# Reshaping a minibinder against a bacterial chagasin domain protein

The target is a bacterial proteinase inhibitor I42 chagasin domain-containing protein.

Target sequence: MDNATHHFEQSHFGTLHEVGLYDEVSIELLEYATAGFRWEITYESPEAVEVIDSEYVPPESDAAGAAGLRRFRLRLVREGHVRLALQMICPFRKDDPPAASGTIELQVRP

Starting minibinder sequence: SNNDLEILKSIKFEHKGKYYQATISFFNGEYLLDVVESDEDGIPTEDSISKAPKKVIGIPDNLEEKAKKALDEQ

Folding the sequences together gives this model.
């Protein structure tokens, strides 16, 4: 009852949000897994974030090439500024730029 | 943006008792072939691993044959 869940998607890249300590964050992003791309999160302050899970939700359509949904679930466990850097990369081509990237910034209040 | 990914063709197929999806995409100025293991409906699993993308000249006439050959060569 005291904690909220905050939902983000790609349209929230580049934005700053005030959130509460021990709130959950859900980030949902389109992912082209069939072309070998995966979203990754980089944490500037990994001690401020507890990773609950990372889940791939298949598309409702079974059409070949359809994007699925990557869902990250996190809990904020330290107050202060938290930057989440997200990139959709191909793990086998580390020298290529990401296919998509962005940040979501959180100000975690007690 | 500079990092446009375009999915051009994707097929589902079975090879040696496993299911796969092969995809031709255009990314970073190149046509690329990727093959990922999937379930019977062609949906990749969390642990599916793409072979390193192979540069191709365009969309192959027989994508399934090219994808099977790529799997056999690894």
């Amino acid at each position: 009852m005291d904690n909220a869940t905050h939902h983000f998607e790609q349209s929230h890249f580049g934005t700053l949000h005030e959130v509460g300590l021990y709130d959950e964050v859900s980030i949902e992003l389109l992912e082209y897994a069939t072309a070998g791309f995966r979203w990754e999160i980089t944490y500037e302050s990994p001690e401020a974030v507890e990773v609950i899970d990372s889940e791939y939700v298949p598309p409702e359509s079974d059409a070949a090439g359809a994007a699925g949904l990557r869902r990250f679930r996190l809990r904020l466990v330290r107050e202060g500024h938290v930057r989440l850097a997200l990139q959709m990369i191909c793990p086998f081509r580390k020298d290529d730029p990401p296919a998509a990237s962005g940040t979501i910034e959180l100000q975690v209040r007690p | 943006s500079n990092n446009d990914l375009e999915i051009l063709k994707s097929i589902k197929f079975e090879h040696k008792g496993k299911y796969y999806q092969a995809t031709i995409s255009f990314f970073n100025g190149e046509y690329l072939l990727d093959v990922v293991e999937s379930d019977e409906d062609g949906i990749p699993t969390e642990d599916s691993i793409s072979k390193a993308p192979k540069k191709v000249i365009g969309i192959p006439d027989n994508l399934e044959e090219k994808a099977k050959k790529a799997l056999d060569e690894q």

All structures and outcomes here are computed predictions, and none has been tested by experiment.

## The binder's third strand and adjoining loop

What's the predicted binding outcome of V36I + D41R? A reduction, so the starting design remains the running best. Binder Val36, on the third strand, rests on target Thr34, whereas Ile36 meets target Ala35. In the binder's adjoining loop, Asp41 has no stable partner, and Arg41 only grazes target Asp96 and Pro97. The whole binder docks differently, making it hard to blame either replacement.

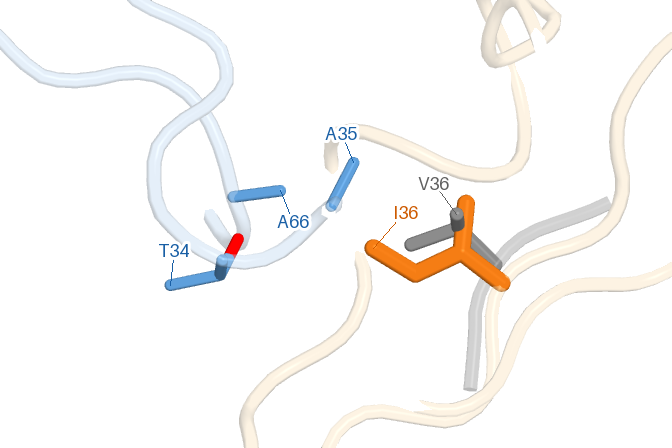
V36I near target Thr34 and Ala35, with the old binder overlaid on the new pose, the old side chain gray, the new one orange and target residues blue. Each close-up shows one of several predicted models, with close polar atoms joined by dashes; the description keeps to bonds found in a majority of the models.

Would you keep the L32Y + S48V variant or drop it? Keep it; predicted binding improves, and it becomes the running best. Binder Tyr32 lies against target Arg93, as leucine does. In the loop, binder Val48 retains serine's backbone hydrogen bond to target Arg38 and adds packing against target Ala33 and Tyr56. Elsewhere, binder Phe27 and Asn28 gain hydrogen bonds to target Arg93 and Asp96, respectively. Valine covering a nonpolar patch is a plausible explanation, though this step doesn't isolate it.

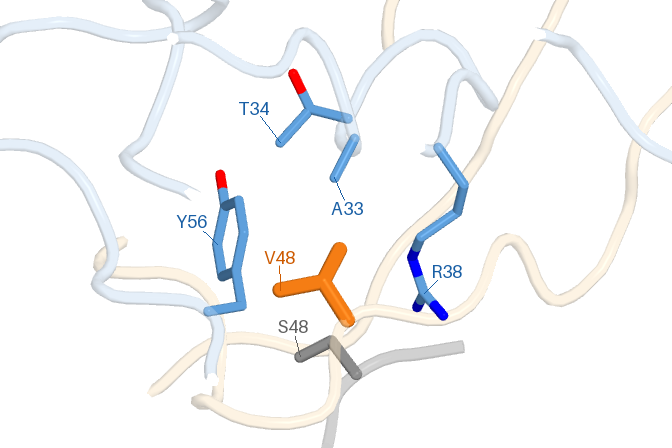
S48V beside target Ala33, Arg38 and Tyr56, with the old binder overlaid on the new pose.

Gain, loss or no change from Y32L + D34N + P53A? A predicted gain, and all three are carried forward. Where binder Asp34 simply touches target Ala35, Asn34 also reaches target Gly36 and hydrogen bonds to the backbone of target Thr34. A neutral amide can donate a hydrogen bond, which may suit this uncharged stretch better than a carboxylate.

The binder's restored Leu32 still meets target Arg93, and its Ala53 takes over proline's contact with target Phe92. Salt bridges form from binder Lys12 and Glu30 to target Asp62 and Arg93, respectively, while binder Phe27 loses its hydrogen bond.

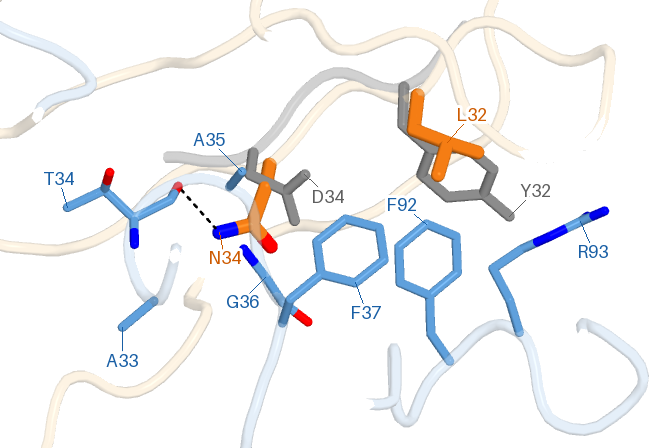
D34N and Y32L with target Thr34, Ala35, Gly36 and Arg93.

## The binder's outer strands and the target's loops

Does S10A + E30D confer improved recognition of the target? Yes, modelled recognition improves, and both replacements join the running best. On the first strand, binder Ala10 stays against target Ala64 but gives up serine's hydrogen bond to the backbone of target Gly65. Binder Asp30 preserves the salt bridge to target Arg93 and now packs against it too. The shorter acid may seat that arginine more snugly, although either replacement could be responsible.

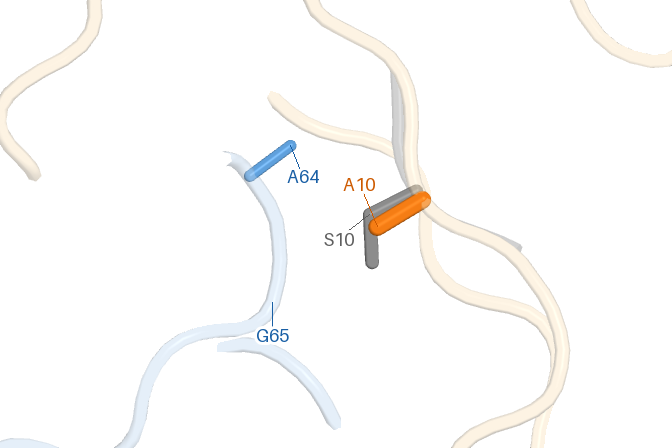
S10A next to target Ala64 and Gly65.

Would A53S + I57K likely compromise the binder's hold on the target? Unlikely; the predicted hold stays about the same, and the running best stands. On the fourth strand, binder Ser53 touches target Phe92 just as alanine does, while binder position 57 has no lasting contact with either side chain. Binder Lys12 gains a salt bridge and binder Thr23 loses a hydrogen bond, with no clear net effect.

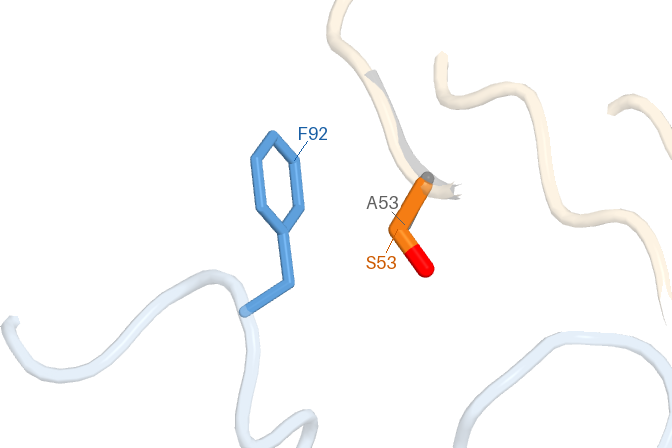
A53S against target Phe92.

What happens to computed binding with T45I + A53S? No meaningful shift, so neither is kept. Binder loop position 45 doesn't engage the target as threonine or isoleucine, and binder Ser53 again maintains the contact with target Phe92. That aromatic ring appears to accept either small side chain as its neighbour.

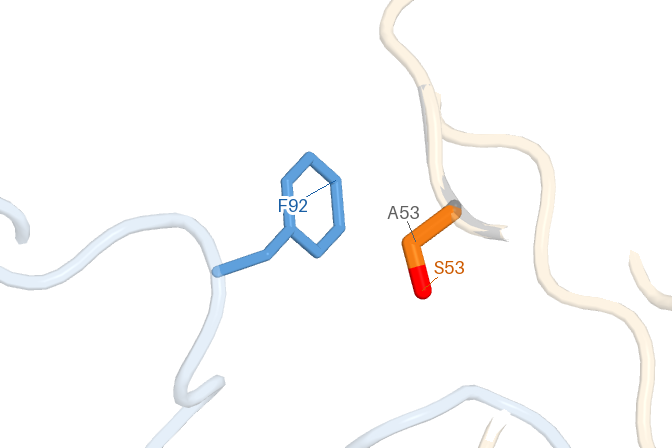
The A53S replacement and target Phe92.

Is the K12R + K55A variant one to keep or drop? Either way; predicted binding hardly moves, and the running best is unchanged. Binder Arg12 retains lysine's hydrogen bond to the backbone of target Asp62 and adds some packing there, suggesting that either long, positive side chain serves. Binder position 55 only brushes target Phe92 and Arg93, before and after.

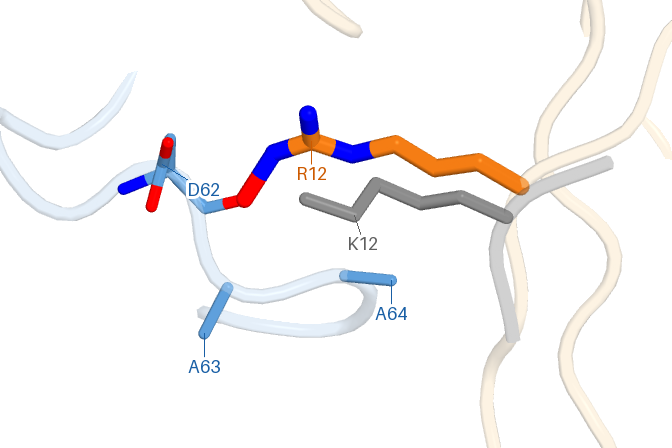
K12R alongside target Asp62, Ala63 and Ala64.

## Around the target's short helix and Arg93

Is D30Y + V36G a gain, a loss or no change? A predicted loss, and the pair is set aside. Binder Tyr30 hydrogen bonds to target Arg93 and Asp96, but being neutral it cannot reproduce aspartate's salt bridge. Binder Gly36 has no side chain to cover Thr34 in the target's short helix, and binder Val48 loses touch with that threonine too. The new hydrogen bonds apparently fail to repay the lost charge pairing, the lost packing, or both.

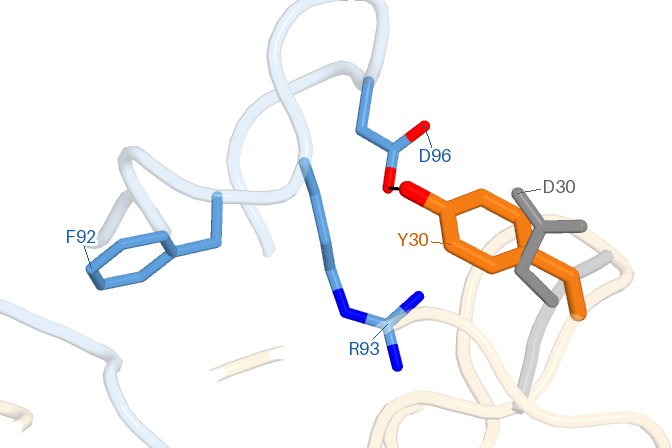
D30Y among target Phe92, Arg93 and Asp96.

Does Q21T + S50F improve recognition of the target? No, predicted recognition becomes far worse, so neither is adopted. On the second strand, binder Gln21 contacts target Ala64 and hydrogen bonds to the backbone of target Gly65; the shorter Thr21 meets target Thr34 instead. Binder Phe50 presses against target Gly36, Arg38 and Phe92, where serine makes only glancing contact. Meanwhile, binder Asn34 and Val48 lose some existing packing, and binder Lys12 loses its hydrogen bond. The large ring might disturb its neighbours, but its effect can't be separated from losing glutamine.

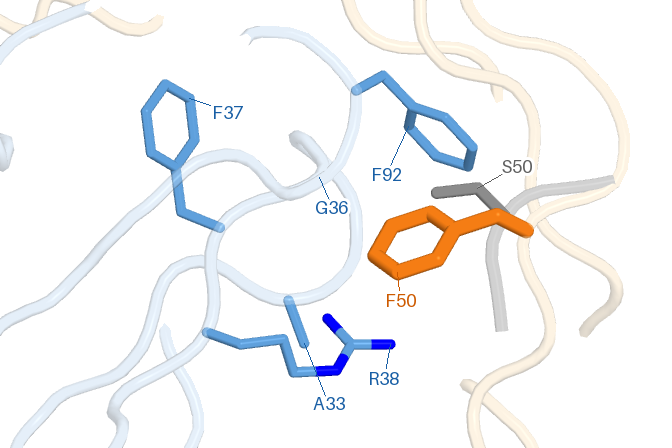
S50F with target Gly36, Arg38 and Phe92.

Would I7Y + P44A be expected to compromise the hold on the target? Yes, the modelled hold weakens greatly, and the variant is discarded. Binder Ile7, on the first strand, sits against target Tyr32, but Tyr7 meets target Ala35 instead. Binder Ala44 only skims target Thr34, where proline packs. Binder Leu5 also loses target Tyr32, and binder Thr23 loses its hydrogen bond to the target Thr34 backbone. Extra bulk at one site and less at the other may spoil the fit around the helix.

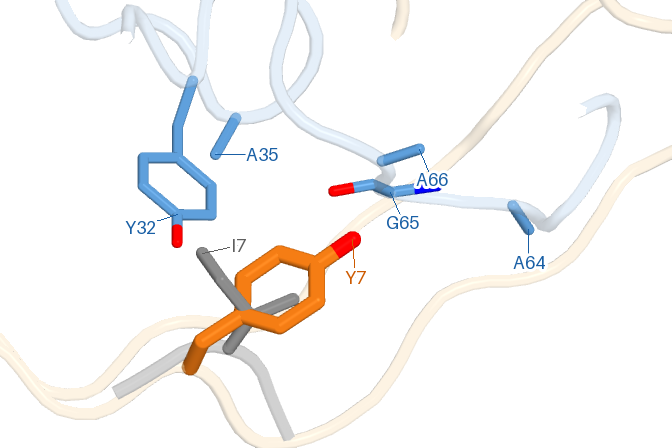
I7Y near target Tyr32, Ala35 and Gly65.

What's the modelled binding outcome of S1D + V48E + S50L? A reduction, leaving the running best in place. Binder Glu48 merely grazes target Arg38, giving up valine's backbone hydrogen bond there and its packing against target Ala33, Thr34 and Tyr56. A charged group probably suits this largely nonpolar patch poorly, even with an arginine nearby. Binder Leu50 picks up target Phe92 without rescuing the variant, and binder position 1 remains unengaged.

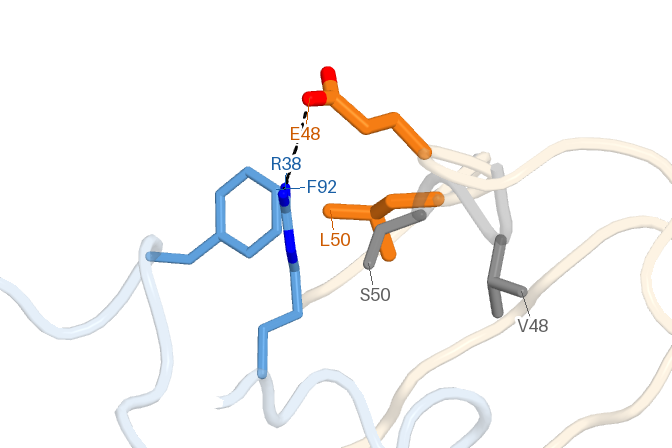
V48E and S50L with target Arg38 and Phe92, the old binder overlaid on the new pose.

Would you keep or drop S1H + D30P + I43V? Drop it; predicted binding suffers badly. Binder Pro30 loses the salt bridge and packing with target Arg93. The binder settles into another pose, with its loop position 43 leaving target Pro58 for target Arg93, while its position 1 still finds no partner. Proline removes both a charge and a backbone hydrogen bond donor from the strand, making it a reasonable, though unproven, suspect.

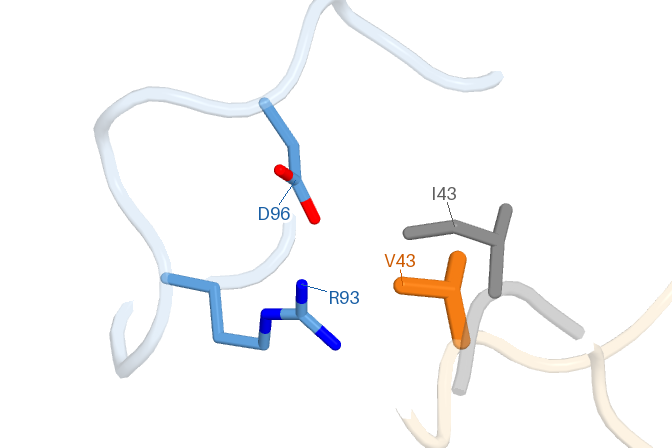
I43V with target Arg93 and Asp96, the old binder overlaid on the new pose.

## Target Tyr32, Ala64 and their neighbours

Gain, loss or no change from I7V + A10H + D41N? Essentially no predicted change, so the running best stays. Binder Val7 preserves the contact with target Tyr32, and binder His10 spreads from target Ala64 onto Gly65, suggesting room for more than alanine. Binder Asn41 sheds only a faint contact with target Asp62. Binder Gln21 loses its contacts with target Ala64 and Gly65, for which the histidine may compensate.

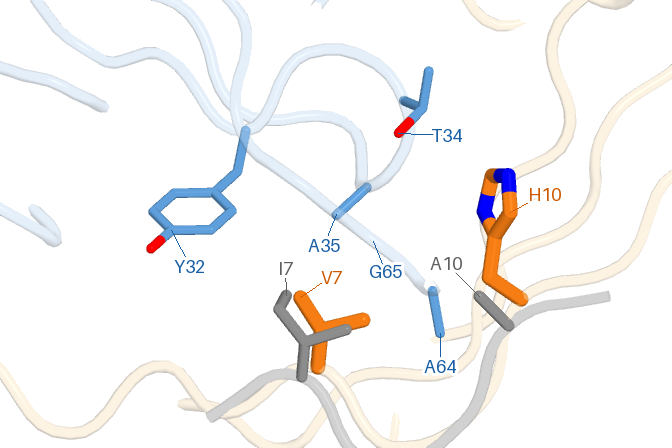
A10H and I7V beside target Tyr32, Ala64 and Gly65.

Does I7W + N34I confer better recognition of the target? No, computed recognition falls sharply, and neither is carried forward. No reliable docking arrangement emerges, so there are no new contacts to explain the result. In the running best, binder Ile7 fits against target Tyr32 and binder Asn34 bonds to the target Thr34 backbone. Tryptophan is much bulkier, and isoleucine's side chain cannot hydrogen bond, so either could matter.

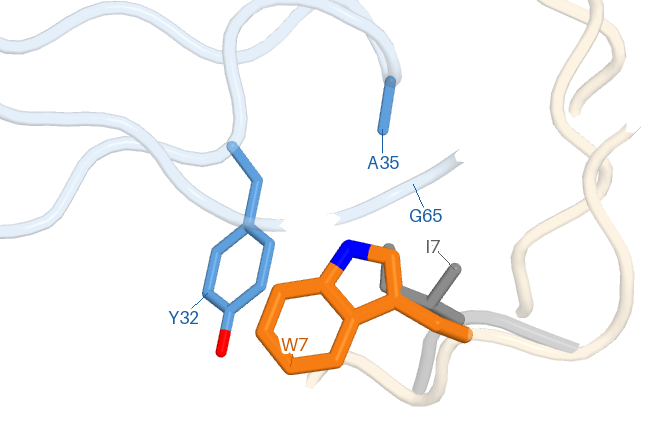
I7W near target Tyr32, Ala35 and Gly65, with the variant overlaid on the earlier design's pose.

Is A10P + Q21N + E46Q likely to loosen the binder's hold? Yes, the predicted hold weakens, and the running best stands. Binder Pro10 still touches target Ala64, but the shorter binder Asn21 no longer reaches target Ala64 or Gly65. Binder Gln46 loses a marginal contact with target Tyr56. Since Gln21's contacts disappear harmlessly in the His10 variant, the cost here may reflect a lack of substitute packing, or proline straining the first strand.

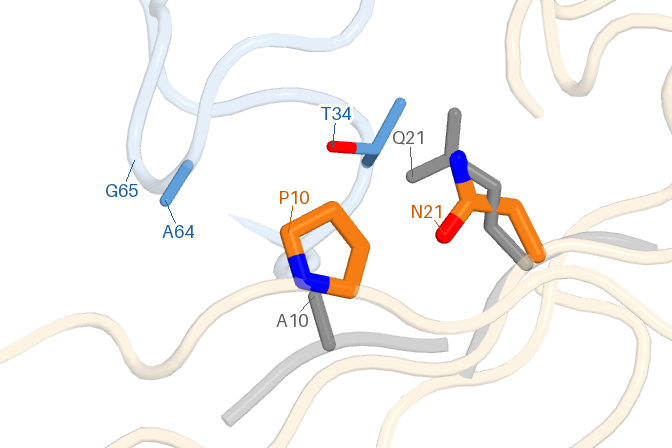
A10P and Q21N with target Thr34, Ala64 and Gly65.

What's the expected binding outcome of S1I + N34M + V48I? A large reduction, so the variant is dropped. Binder Met34 extends to target Cys90 and Phe92 but forfeits asparagine's hydrogen bond to the target Thr34 backbone, and binder Thr23 loses its bond there too. Binder Ile48 keeps target Ala33 and Tyr56 but loses target Thr34 and the backbone bond to target Arg38. Binder Ile1 gains a backbone hydrogen bond with target Ser101. These added contacts seem a poor exchange for the central hydrogen bonds.

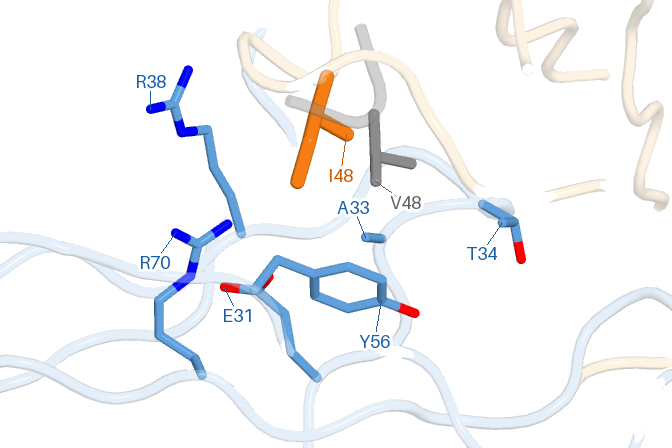
V48I among target Ala33, Thr34, Arg38 and Tyr56.

## The interface as a whole

The overall best design comes from the fourth step and is predicted to bind far better than the start, with a confidently modelled interface. It carries S10A + E30D + D34N + S48V + P53A.

Final sequence: SNNDLEILKAIKFEHKGKYYQATISFFNGDYLLNVVESDEDGIPTEDVISKAAKKVIGIPDNLEEKAKKALDEQ

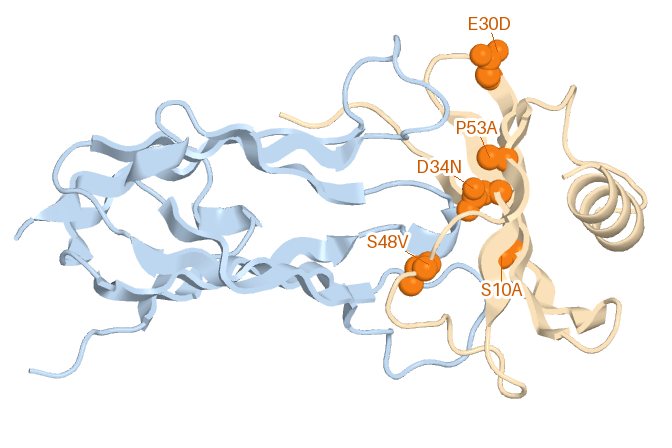
The final complex, with the target pale blue, the binder pale orange and side chains that differ from the start as orange spheres.

Because replacements come in groups, preferences at single positions are inferences. Around the target's short helix, the predictions favor compact polar side chains, binder Thr23 and Asn34, that hydrogen bond to the target Thr34 backbone. They also favor modest nonpolar groups nearby: binder Val36 and Pro44 on target Thr34, binder Val48 on target Ala33 and Tyr56, and binder Leu5 and Ile7 (or Val7) on target Tyr32.

At target Arg93, they favor an acid at binder position 30, with binder Leu32 alongside and binder Phe27 and Asn28 engaging target Asp96. There is more latitude at binder positions 10 (alanine or histidine), 12 (lysine or arginine) and 53 (alanine or serine).

The predictions argue against binders with large aromatics at 7, proline at 10, shorter side chains at 21, no acid at 30, hydrophobic residues at 34, glycine or isoleucine at 36, glutamate at 48 or extra bulk at 50. Above all, they favor preserving the close fit and hydrogen bonds around the target's helix over collecting extra contacts elsewhere.